The starting design was an 89-residue helical minibinder that lay against its target, a peptidyl-prolyl cis-trans isomerase, mainly through its second and third helices. Every structure and outcome here reflects a computed prediction of the interface, with nothing measured at the bench.

Target sequence: MRKEKTLALLVALFSLCLFSCSEDNGGNDEFENWQERNETYFNNLYNKAKNSGDAKWKTFKSWSLQEAAATAVDDHIVVEVLTEGSGTDNPLFTDSVKVHYRGNLMPTASYPNGLQFDSSWLGEYNLSTMLPVKAKTGGFINGFTTALMQMHTGDRWRIYIPAALAYAGEKNKGLIPPYSTLVFDVTLVSFWN

Starting binder: SDEEMKIYMAIIRIIAKKTGLSLKEIMAQLQEYAKELKKQFKEELAKAAASGGDKEEAKVTKKYFRKMQQVDQLFVAAQKLLAEEKAAQ

Folding the sequences together gives this model.
């Protein structure tokens, strides 16, 4: 399909949809005390994972920290396994990967599933309609790379990344406020050197 | 909401009727539009950061978020209509 036809079609579409949206003010009250709320959210998930008898909950130390140095809660990511793949190897830091991903903030009142700040797919998860993203394993934020290096081909994980292994206090990250815990739904499609 | 989704489904039906495109073709076009929105957002955000400050960045981000929510809902609507077509067969 040509871009001009797509654009004209979607301009007509967009005109029809402009009046269906309600204003959402997720700025002031929605994100009040954000750092403390995110730290509490992640600490609770970490403790849940450490104390869980359910094997689907895992924790991993950051790939960039030596074992003896990784003693704080936010030196780790938390993982909820959604689907176990059939692969047996892990991507190396220098490998290329193909992934599907969707990123959300922690749950809030206006966003019970967390504000979605990015996604590689539209709509509902469906491998038949989703196109993977290609990148280097080490080309993601620390916590995302940490997860990838523990995953097998076909794995689908929900990963919880504390701000320290994401963007910490950085500003101007689009929809991501400073000191956010990031929640990713990640599928490792394949990897290669 | 359920009421909003009925509106999005009606919009997809109108587009299909007017353009003759299949639901899968409409979904593919929504994917291409979403890619273009991401590209435009990155460009506009970089310009806002260079010259506009925090208020301009927020304006660009809200505009992008609203557009992406609409595209995502239209895509869900198309997915639902495609599932209805398969169930009717």
């Amino acid at each position: 399909m040509r871009k001009e036809k797509t654009l004209a079609l979607l301009v007509a579409l967009f005109s029809l949809c402009l009046f269906s949206c309600s204003e959402d003010n997720g700025g002031n009250d929605e994100f009040e005390n954000w750092q403390e709320r995110n730290e509490t959210y992640f600490n609770n998930l970490y403790n849940k994972a450490k104390n869980s008898g359910d094997a689907k909950w895992k924790t991993f130390k950051s790939w960039s920290l030596q074992e003896a140095a990784a003693t704080a809660v936010d030196d780790h990511i938390v993982v909820e396994v959604l689907t176990e793949g059939s692969g047996t190897d892990n991507p190396l830091f220098t490998d290329s990967v193909k992934v599907h991903y969707r990123g959300n903030l922690m749950p809030t009142a206006s966003y019970p599933n967390g504000l979605q700040f990015d996604s590689s797919w539209l709509g509902e998860y469906n491998l038949s309609t989703m196109l993977p993203v290609k990148a280097k394993t080490g080309g993601f934020i620390n916590g995302f790379t940490t997860a990838l290096m523990q995953m097998h081909t076909g794995d689908r994980w929900r990963i919880y990344i504390p701000a320290a292994l994401a963007y910490a206090g950085e500003k101007n990250k689009g929809l991501i406020p400073p000191y956010s815990t990031l929640v990713f739904d990640v599928t490792l499609v394949s990897f290669w050197n | 909401s359920d009421e909003e989704m009925k509106i999005y489904m009606a919009i997809i039906r109108i587009i299909a009727k007017k353009t003759g495109l299949s639901l899968k073709e409409i979904m593919a076009q929504l994917q291409e539009y979403a890619k273009e929105l991401k590209k435009q957002f990155k460009e506009e955000l970089a310009k806002a950061a260079a010259s506009g400050g925090d208020k301009e960045e927020a304006k660009v981000t809200k505009k992008y978020f609203r557009k992406m929510q609409q595209v995502d809902q239209l895509f869900v609507a198309a997915q639902k209509l495609l599932a209805e077509e398969k169930a009717a067969q």

The binder's Ala34, Val71 and Phe75 gathered around target Leu122, while its Gln31, Asp72 and Gln79 hydrogen-bonded to the backbone of the same loop. Binder Phe65 rested against the target's Tyr111, Leu115 and Leu175, and binder Ile11, Tyr33 and Leu74 met leucines of the target's N-terminal helix. All substitutions below were in the binder.

## Variant 1: K35P, E36S

Neither Lys35 nor Glu36, in binder helix 2, had a lasting contact with the target. The predicted effect of replacing them was neutral, and the starting design remained the current lead. The new residues found no partners either, and even proline, usually disruptive in a helix, seemed tolerated.

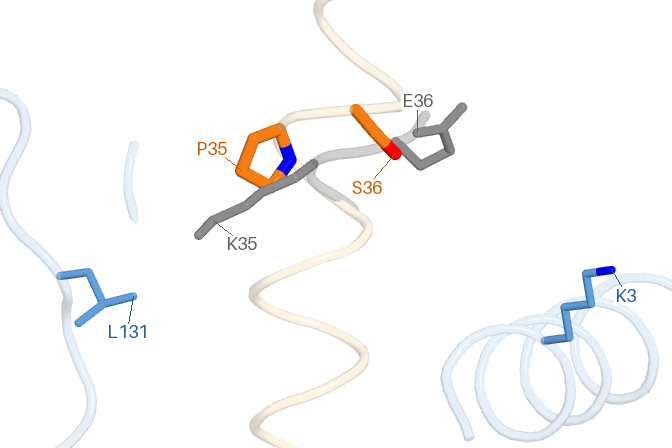
K35P and E36S with target Lys3 and Leu131, with old side chains in gray, new ones in orange and target residues in blue. The close-ups each come from a single predicted structure, whose polar contacts are dashed; only those that persist from model to model count as bonds in the text.

## Variant 2: Q29D

Gln29 only grazed target Thr6 and Leu9. Aspartate made no appreciable difference to the prediction and was not kept. It formed a salt bridge with target Arg2, but an ion pair so near a chain end may be worth little.

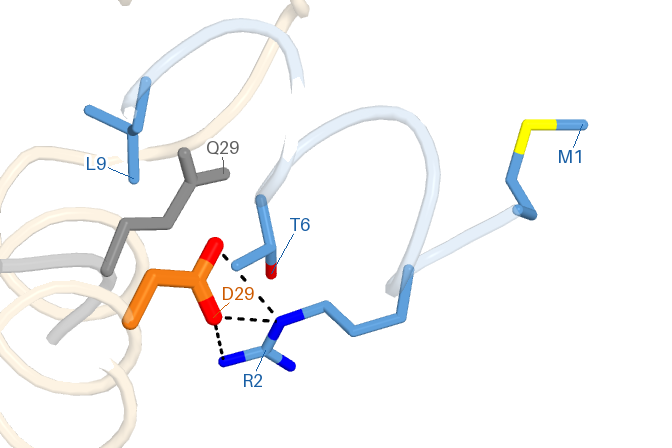
Q29D with target Met1, Arg2, Thr6 and Leu9.

## Variant 3: A28E, T61I

Ala28 had no regular partner, while Thr61 leaned on target Leu175. The pair came out neutral and was set aside. Glu28 stayed unengaged, and Ile61 kept the Leu175 contact as binder Phe65 lost it, suggesting that packing was merely redistributed.

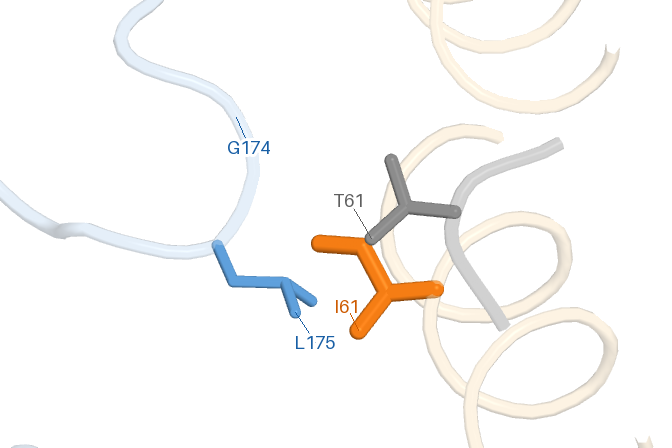
T61I beside target Gly174 and Leu175.

## Variant 4: Q29Y, F65H, Q79H

Gln29 brushed the target's N-terminal helix, Phe65 covered target Tyr111, Leu115 and Leu175, and Gln79 hydrogen-bonded to the backbone of target Glu124. The predicted effect was positive, making this the current lead.

The local contacts did not explain why. Tyr29 just reached target Glu4, His65 retained only Leu175, and His79 skimmed target Asn126 and Thr129. New packing of binder Ile7 and Tyr8 against target Phe19 may have helped, but no single substitution could be credited.

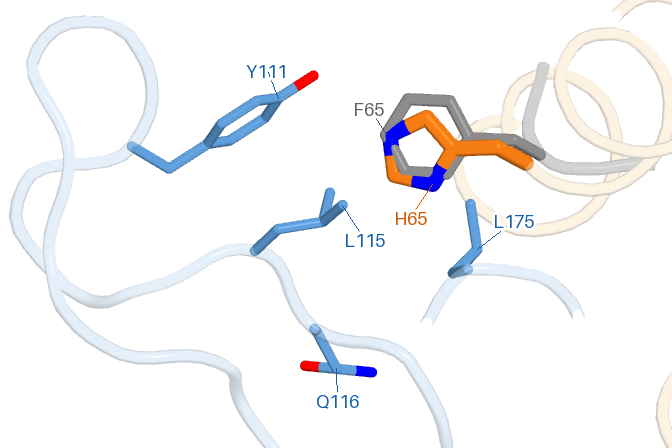
F65H among target Tyr111, Leu115, Gln116 and Leu175.

## Variant 5: R66H, Q70H

In binder helix 3, Arg66 lightly touched target Ser22, and Gln70 target Leu16. With histidines at both, the predicted effect was neutral and the current lead stood. His66 still grazed Ser22 and His70 grazed target Phe19, apparently an exchange of one marginal arrangement for another.

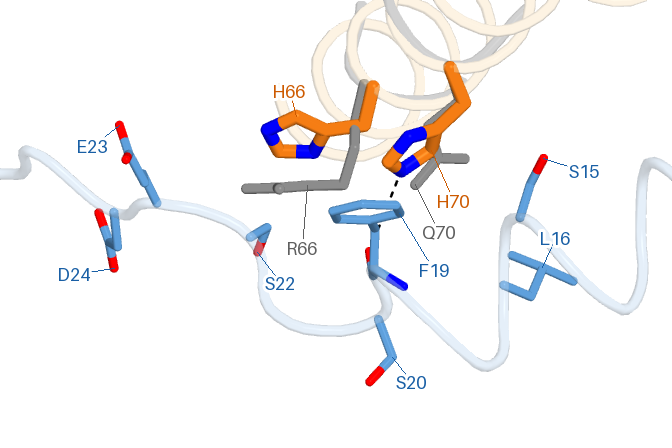
R66H and Q70H near target Leu16, Phe19, Ser22 and Asp24.

## Variant 6: E32Q, D72W, L74F

Asp72 hydrogen-bonded to the backbone of target Gly123, whereas Glu32 and Leu74 had no persistent contacts in the current lead. The predicted effect was strongly negative, and the variant was dropped. The binder could no longer be placed reliably. Tryptophan may have crowded the loop where a short polar side chain had fitted, though the other substitutions could have contributed.

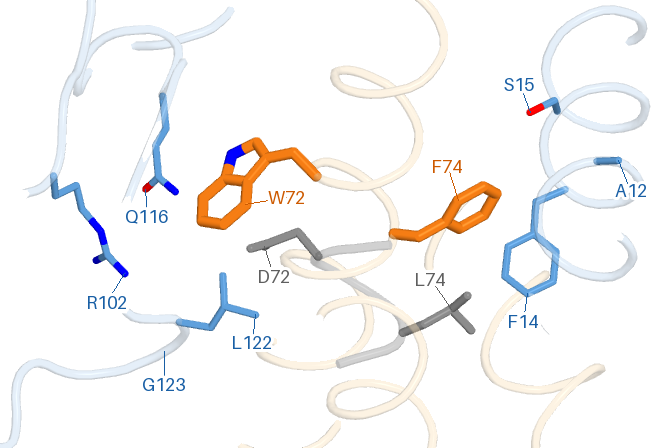
D72W and L74F with target Phe14, Arg102, Leu122 and Gly123.

## Variant 7: Y29Q, Q31R, Q70F

Tyr29 and Gln70 had glancing contacts with target Glu4 and Leu16, respectively. Gln31 bonded to the backbone of target Thr129 and lay against Leu131. Together the substitutions proved neutral and were not retained.

Arg31 preserved the glutamine's contacts, Gln29 met target Glu4 and Leu7, and Phe70 spread over target Val11, Phe14, Ser15, Leu18 and Phe19. Binder Phe41 and His65, however, let go of target Gly174 and Leu175, so gains on the helix may have been offset at that loop.

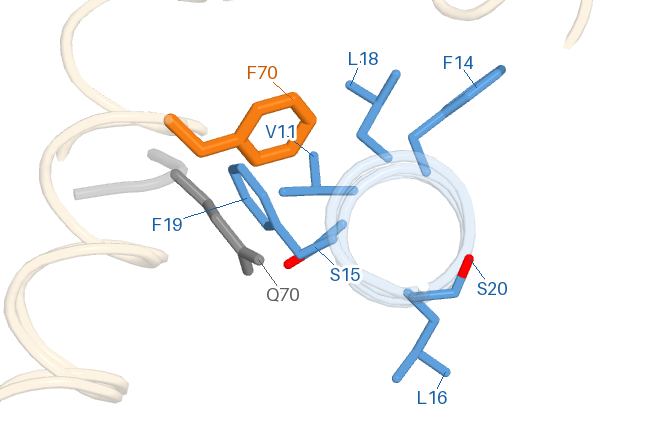
Q70F with target Val11, Phe14, Ser15, Leu18 and Phe19.

## Variant 8: M27Y, Q31W, D72M

Met27 skimmed target Thr129, while Gln31 and Asp72 held the target backbone at Thr129 and Gly123. A large negative predicted effect ruled this combination out. No dependable binding arrangement emerged, plausibly because larger, more hydrophobic side chains had replaced the loop's polar partners. As in variant 6, Asp72 was implicated without being isolated.

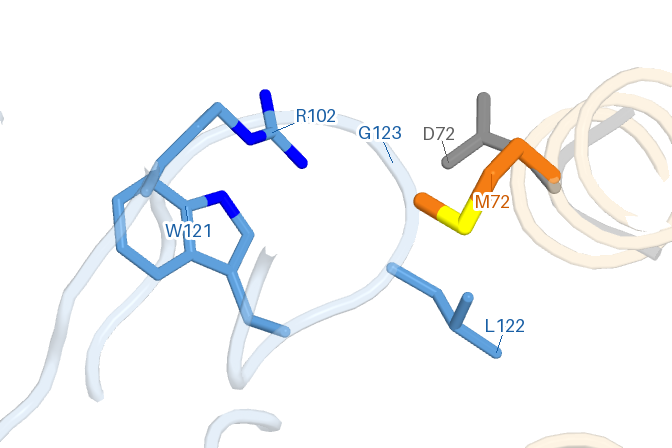
D72M, laid onto the earlier design's pose, with target Arg102, Trp121, Leu122 and Gly123.

## Variant 9: Y29D, K38Q

Tyr29 hardly reached target Glu4, while Lys38 formed a salt bridge with target Asp118 and bonded to the Ser119 backbone. Here the predicted effect was sharply negative, and the current lead was kept.

Asp29 engaged target Arg2, Lys3 and Thr6, and Gln38 only brushed the lysine's former partners. The binder shifted, taking its Val71 off target Leu122. Since Asp29 had been harmless earlier, this displacement seemed a likelier cause than either residue alone.

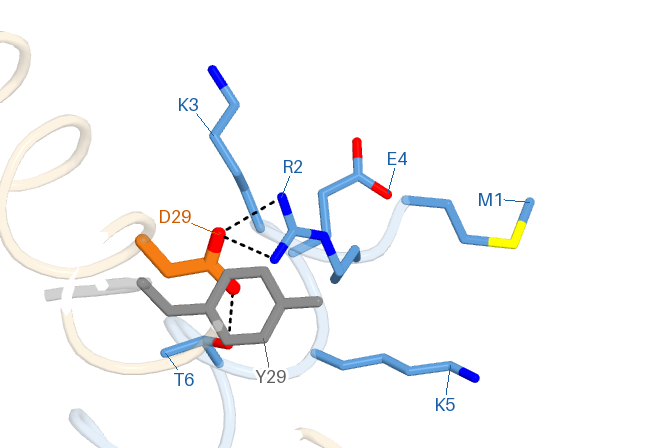
Y29D beside target residues Met1 through Thr6.

## Variant 10: Q31K, R66K, H79Q

Gln31 held target Thr129 and Leu131, Arg66 grazed target Ser22, and His79 sat loosely by target Asn126 and Thr129. The variant had a negative predicted effect and was discarded.

Gln79 hydrogen-bonded to target Glu124 and Thr129, and Lys66 met target Phe19. But the binder moved, and Lys31 lay on target Leu122 without the Thr129 backbone bond, a loss that may have outweighed the gains.

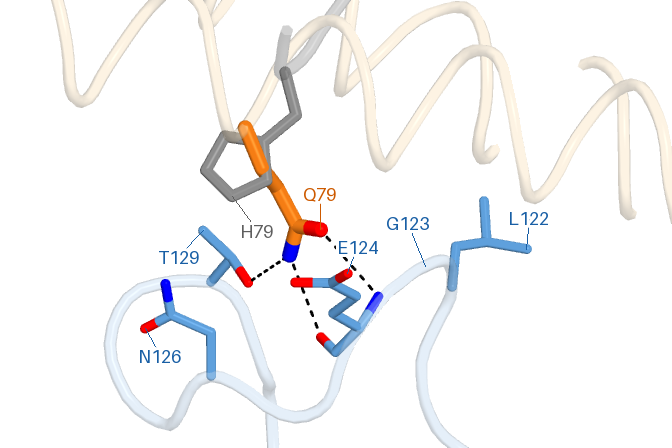
H79Q with target Glu124, Asn126 and Thr129.

## Variant 11: Q31R, H79Q

Again Gln31 began on target Thr129 and Leu131, with His79 at the fringe of that loop. This pairing was positive in its predicted effect and became the current lead.

Arg31 kept the Thr129 backbone bond while lying across target Leu122 and Leu131. The restored Gln79 bonded to the Glu124 backbone and to Thr129. Arginine offers both a long stem for packing and a broad hydrogen-bonding head, which perhaps let it complement Gln79 where lysine had not. Each substitution had appeared before without a gain, so the credit went to the pair.

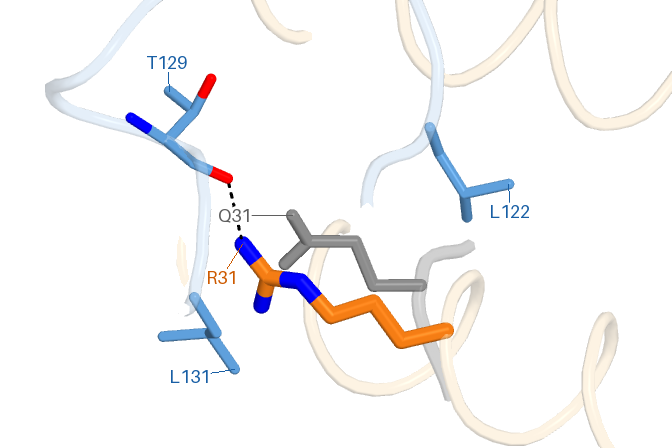
Q31R with target Leu122, Thr129 and Leu131.

## Variant 12: I7D, I11F, F75P

Ile7 rested on target Phe19, Ile11 grazed target Ser15, and Phe75 covered target Leu122, Gly123 and Thr129. The predicted effect was heavily negative, and the changes were rejected. The binder's placement became uncertain. Proline probably removed central packing and strained helix 3, although a charge at position 7 or extra bulk at 11 could also have hurt.

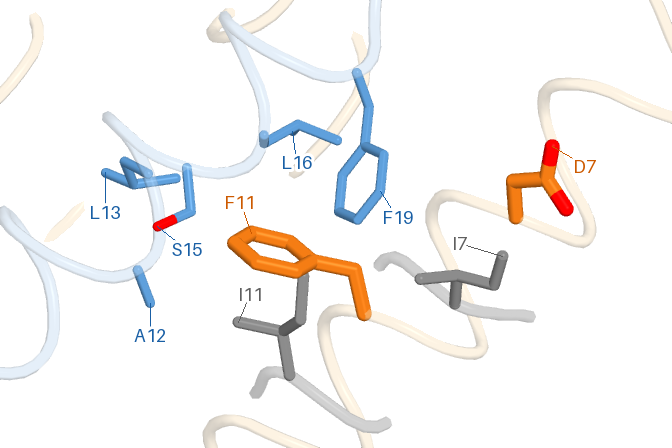
I7D and I11F with target Ser15, Leu16 and Phe19.

## Variant 13: H65L

His65 by now lay against target Tyr111 and Leu115. On its own, leucine gave a positive predicted effect and was carried into the current lead. It bridged target Leu115 and Leu175, while binder Lys62 gained a hydrogen bond to the backbone of target Asp24. An aliphatic side chain probably suited the space between leucines better than a polar ring.

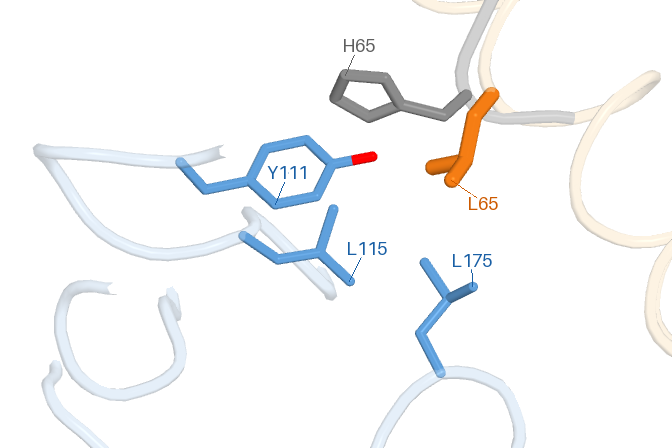
H65L among target Tyr111, Leu115 and Leu175.

## Variant 14: K38E, Q70E

Lys38 paired with target Asp118, and Gln70 lay on target Leu16. Introducing the acids was neutral in the prediction, and neither was adopted. Glu38 sat near the like-charged Asp118, and Glu70 scarcely reached target Ser15. Tolerance of this charge reversal suggested that the salt bridge was dispensable, and that its loss alone did not explain variant 9.

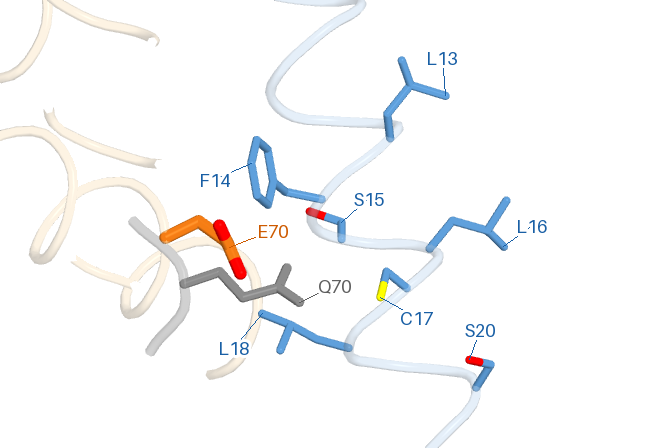
Q70E with target Leu13, Ser15, Leu16 and Cys17.

## Variant 15: Q70L

Gln70, still against target Leu16, was next changed alone. The predicted effect was negligible, so glutamine stayed. Leu70 settled on target Cys17 instead. With histidine, phenylalanine and glutamate also accepted in neutral variants, the position appeared to have little chemical preference.

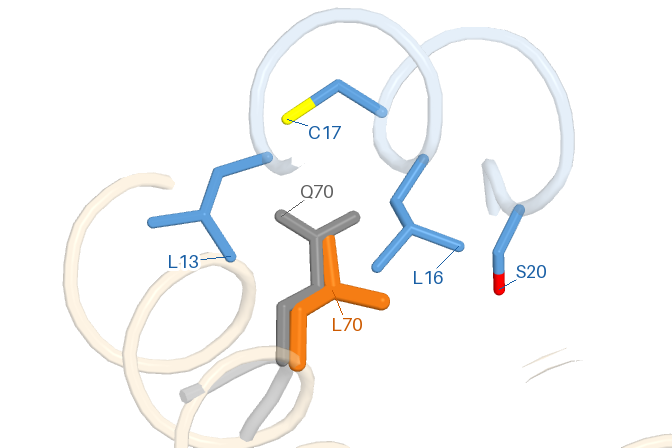
Q70L with target Leu13, Leu16, Cys17 and Ser20.

## Variant 16: I15L, L74S

Ile15 brushed target Leu9 and Ala12, and Leu74 nestled against target Leu13 and Leu16. The outcome was neutral, leaving the current lead in place. The binder shifted, with Leu15 meeting target Leu9 and Leu10 and Ser74 just reaching target Phe14. Packing along this target helix seemed interchangeable.

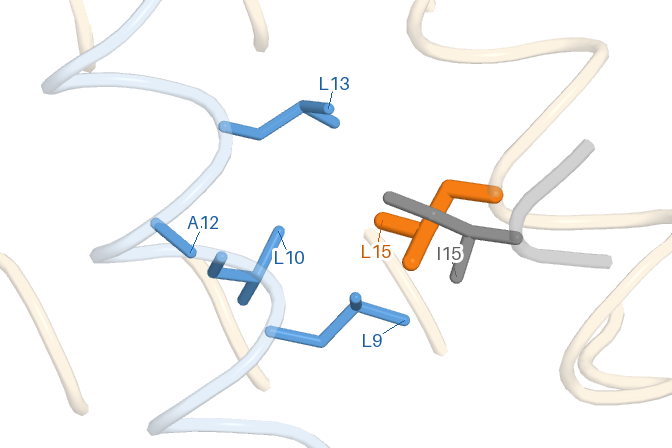
I15L with target Leu9, Leu10, Ala12 and Leu13.

## Variant 17: L30I, Y33K

Leu30 made faint contact with target Leu9 and Leu122, while Tyr33 lay over target Leu10 and Leu13. No clear predicted effect followed, and the pair was not taken forward. Ile30 remained marginal and Lys33 had no stable partner, again suggesting that individual contacts with the N-terminal helix mattered little.

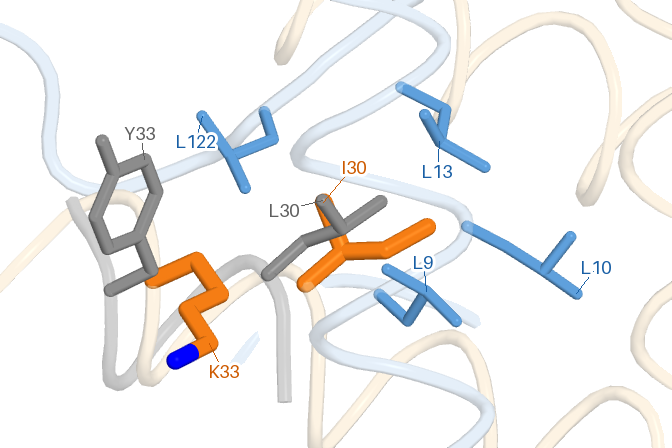
L30I and Y33K with target Leu9, Leu10, Leu13 and Leu122.

## The best design and what the target favored

Variant 13 was the best overall, with a confidently predicted interface that ranked far above the start. Its net substitutions were Q29Y, Q31R and F65L, position 79 having returned to glutamine.

Final binder: SDEEMKIYMAIIRIIAKKTGLSLKEIMAYLREYAKELKKQFKEELAKAAASGGDKEEAKVTKKYLRKMQQVDQLFVAAQKLLAEEKAAQ

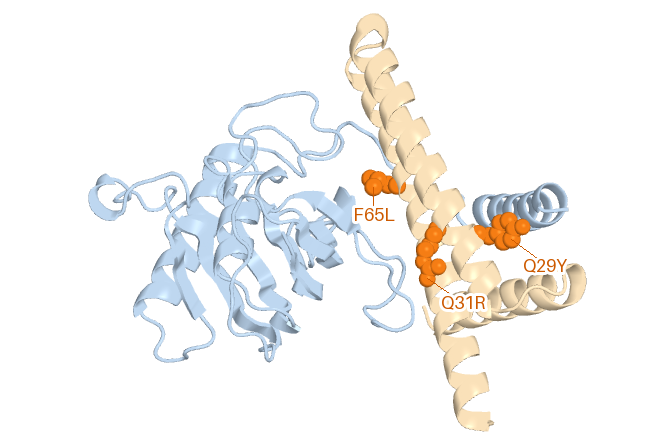
The final complex, with the target in pale blue, the binder in pale orange and side chains that differ from the start as orange spheres.

The predictions favored a binder that gripped the target loop from Leu122 to Leu131 with hydrophobic packing flanked by backbone hydrogen bonds. Binder Ala34, Val71 and Phe75 supplied the packing around Leu122. Arginine at 31, aspartate at 72 and glutamine at 79 supplied the bonds, to target Thr129, Gly123 and Glu124, respectively. At the patch formed by target Leu115 and Leu175, leucine was preferred over histidine at binder position 65, the only gain traced to a single substitution.

Binder positions 33, 70 and 74, facing the target's N-terminal helix, accepted quite different side chains, and extra packing on that helix brought no reliable predicted benefit. Tyr29 was never shown to help alone, and the Lys38 salt bridge appeared optional. What the predictions disfavored, always in combined substitutions, was disturbing the hold on the central loop: bulky hydrophobic residues in place of Asp72, a residue at 31 that gave up the Thr129 backbone bond, proline in place of Phe75, or changes that drew Val71 away from target Leu122.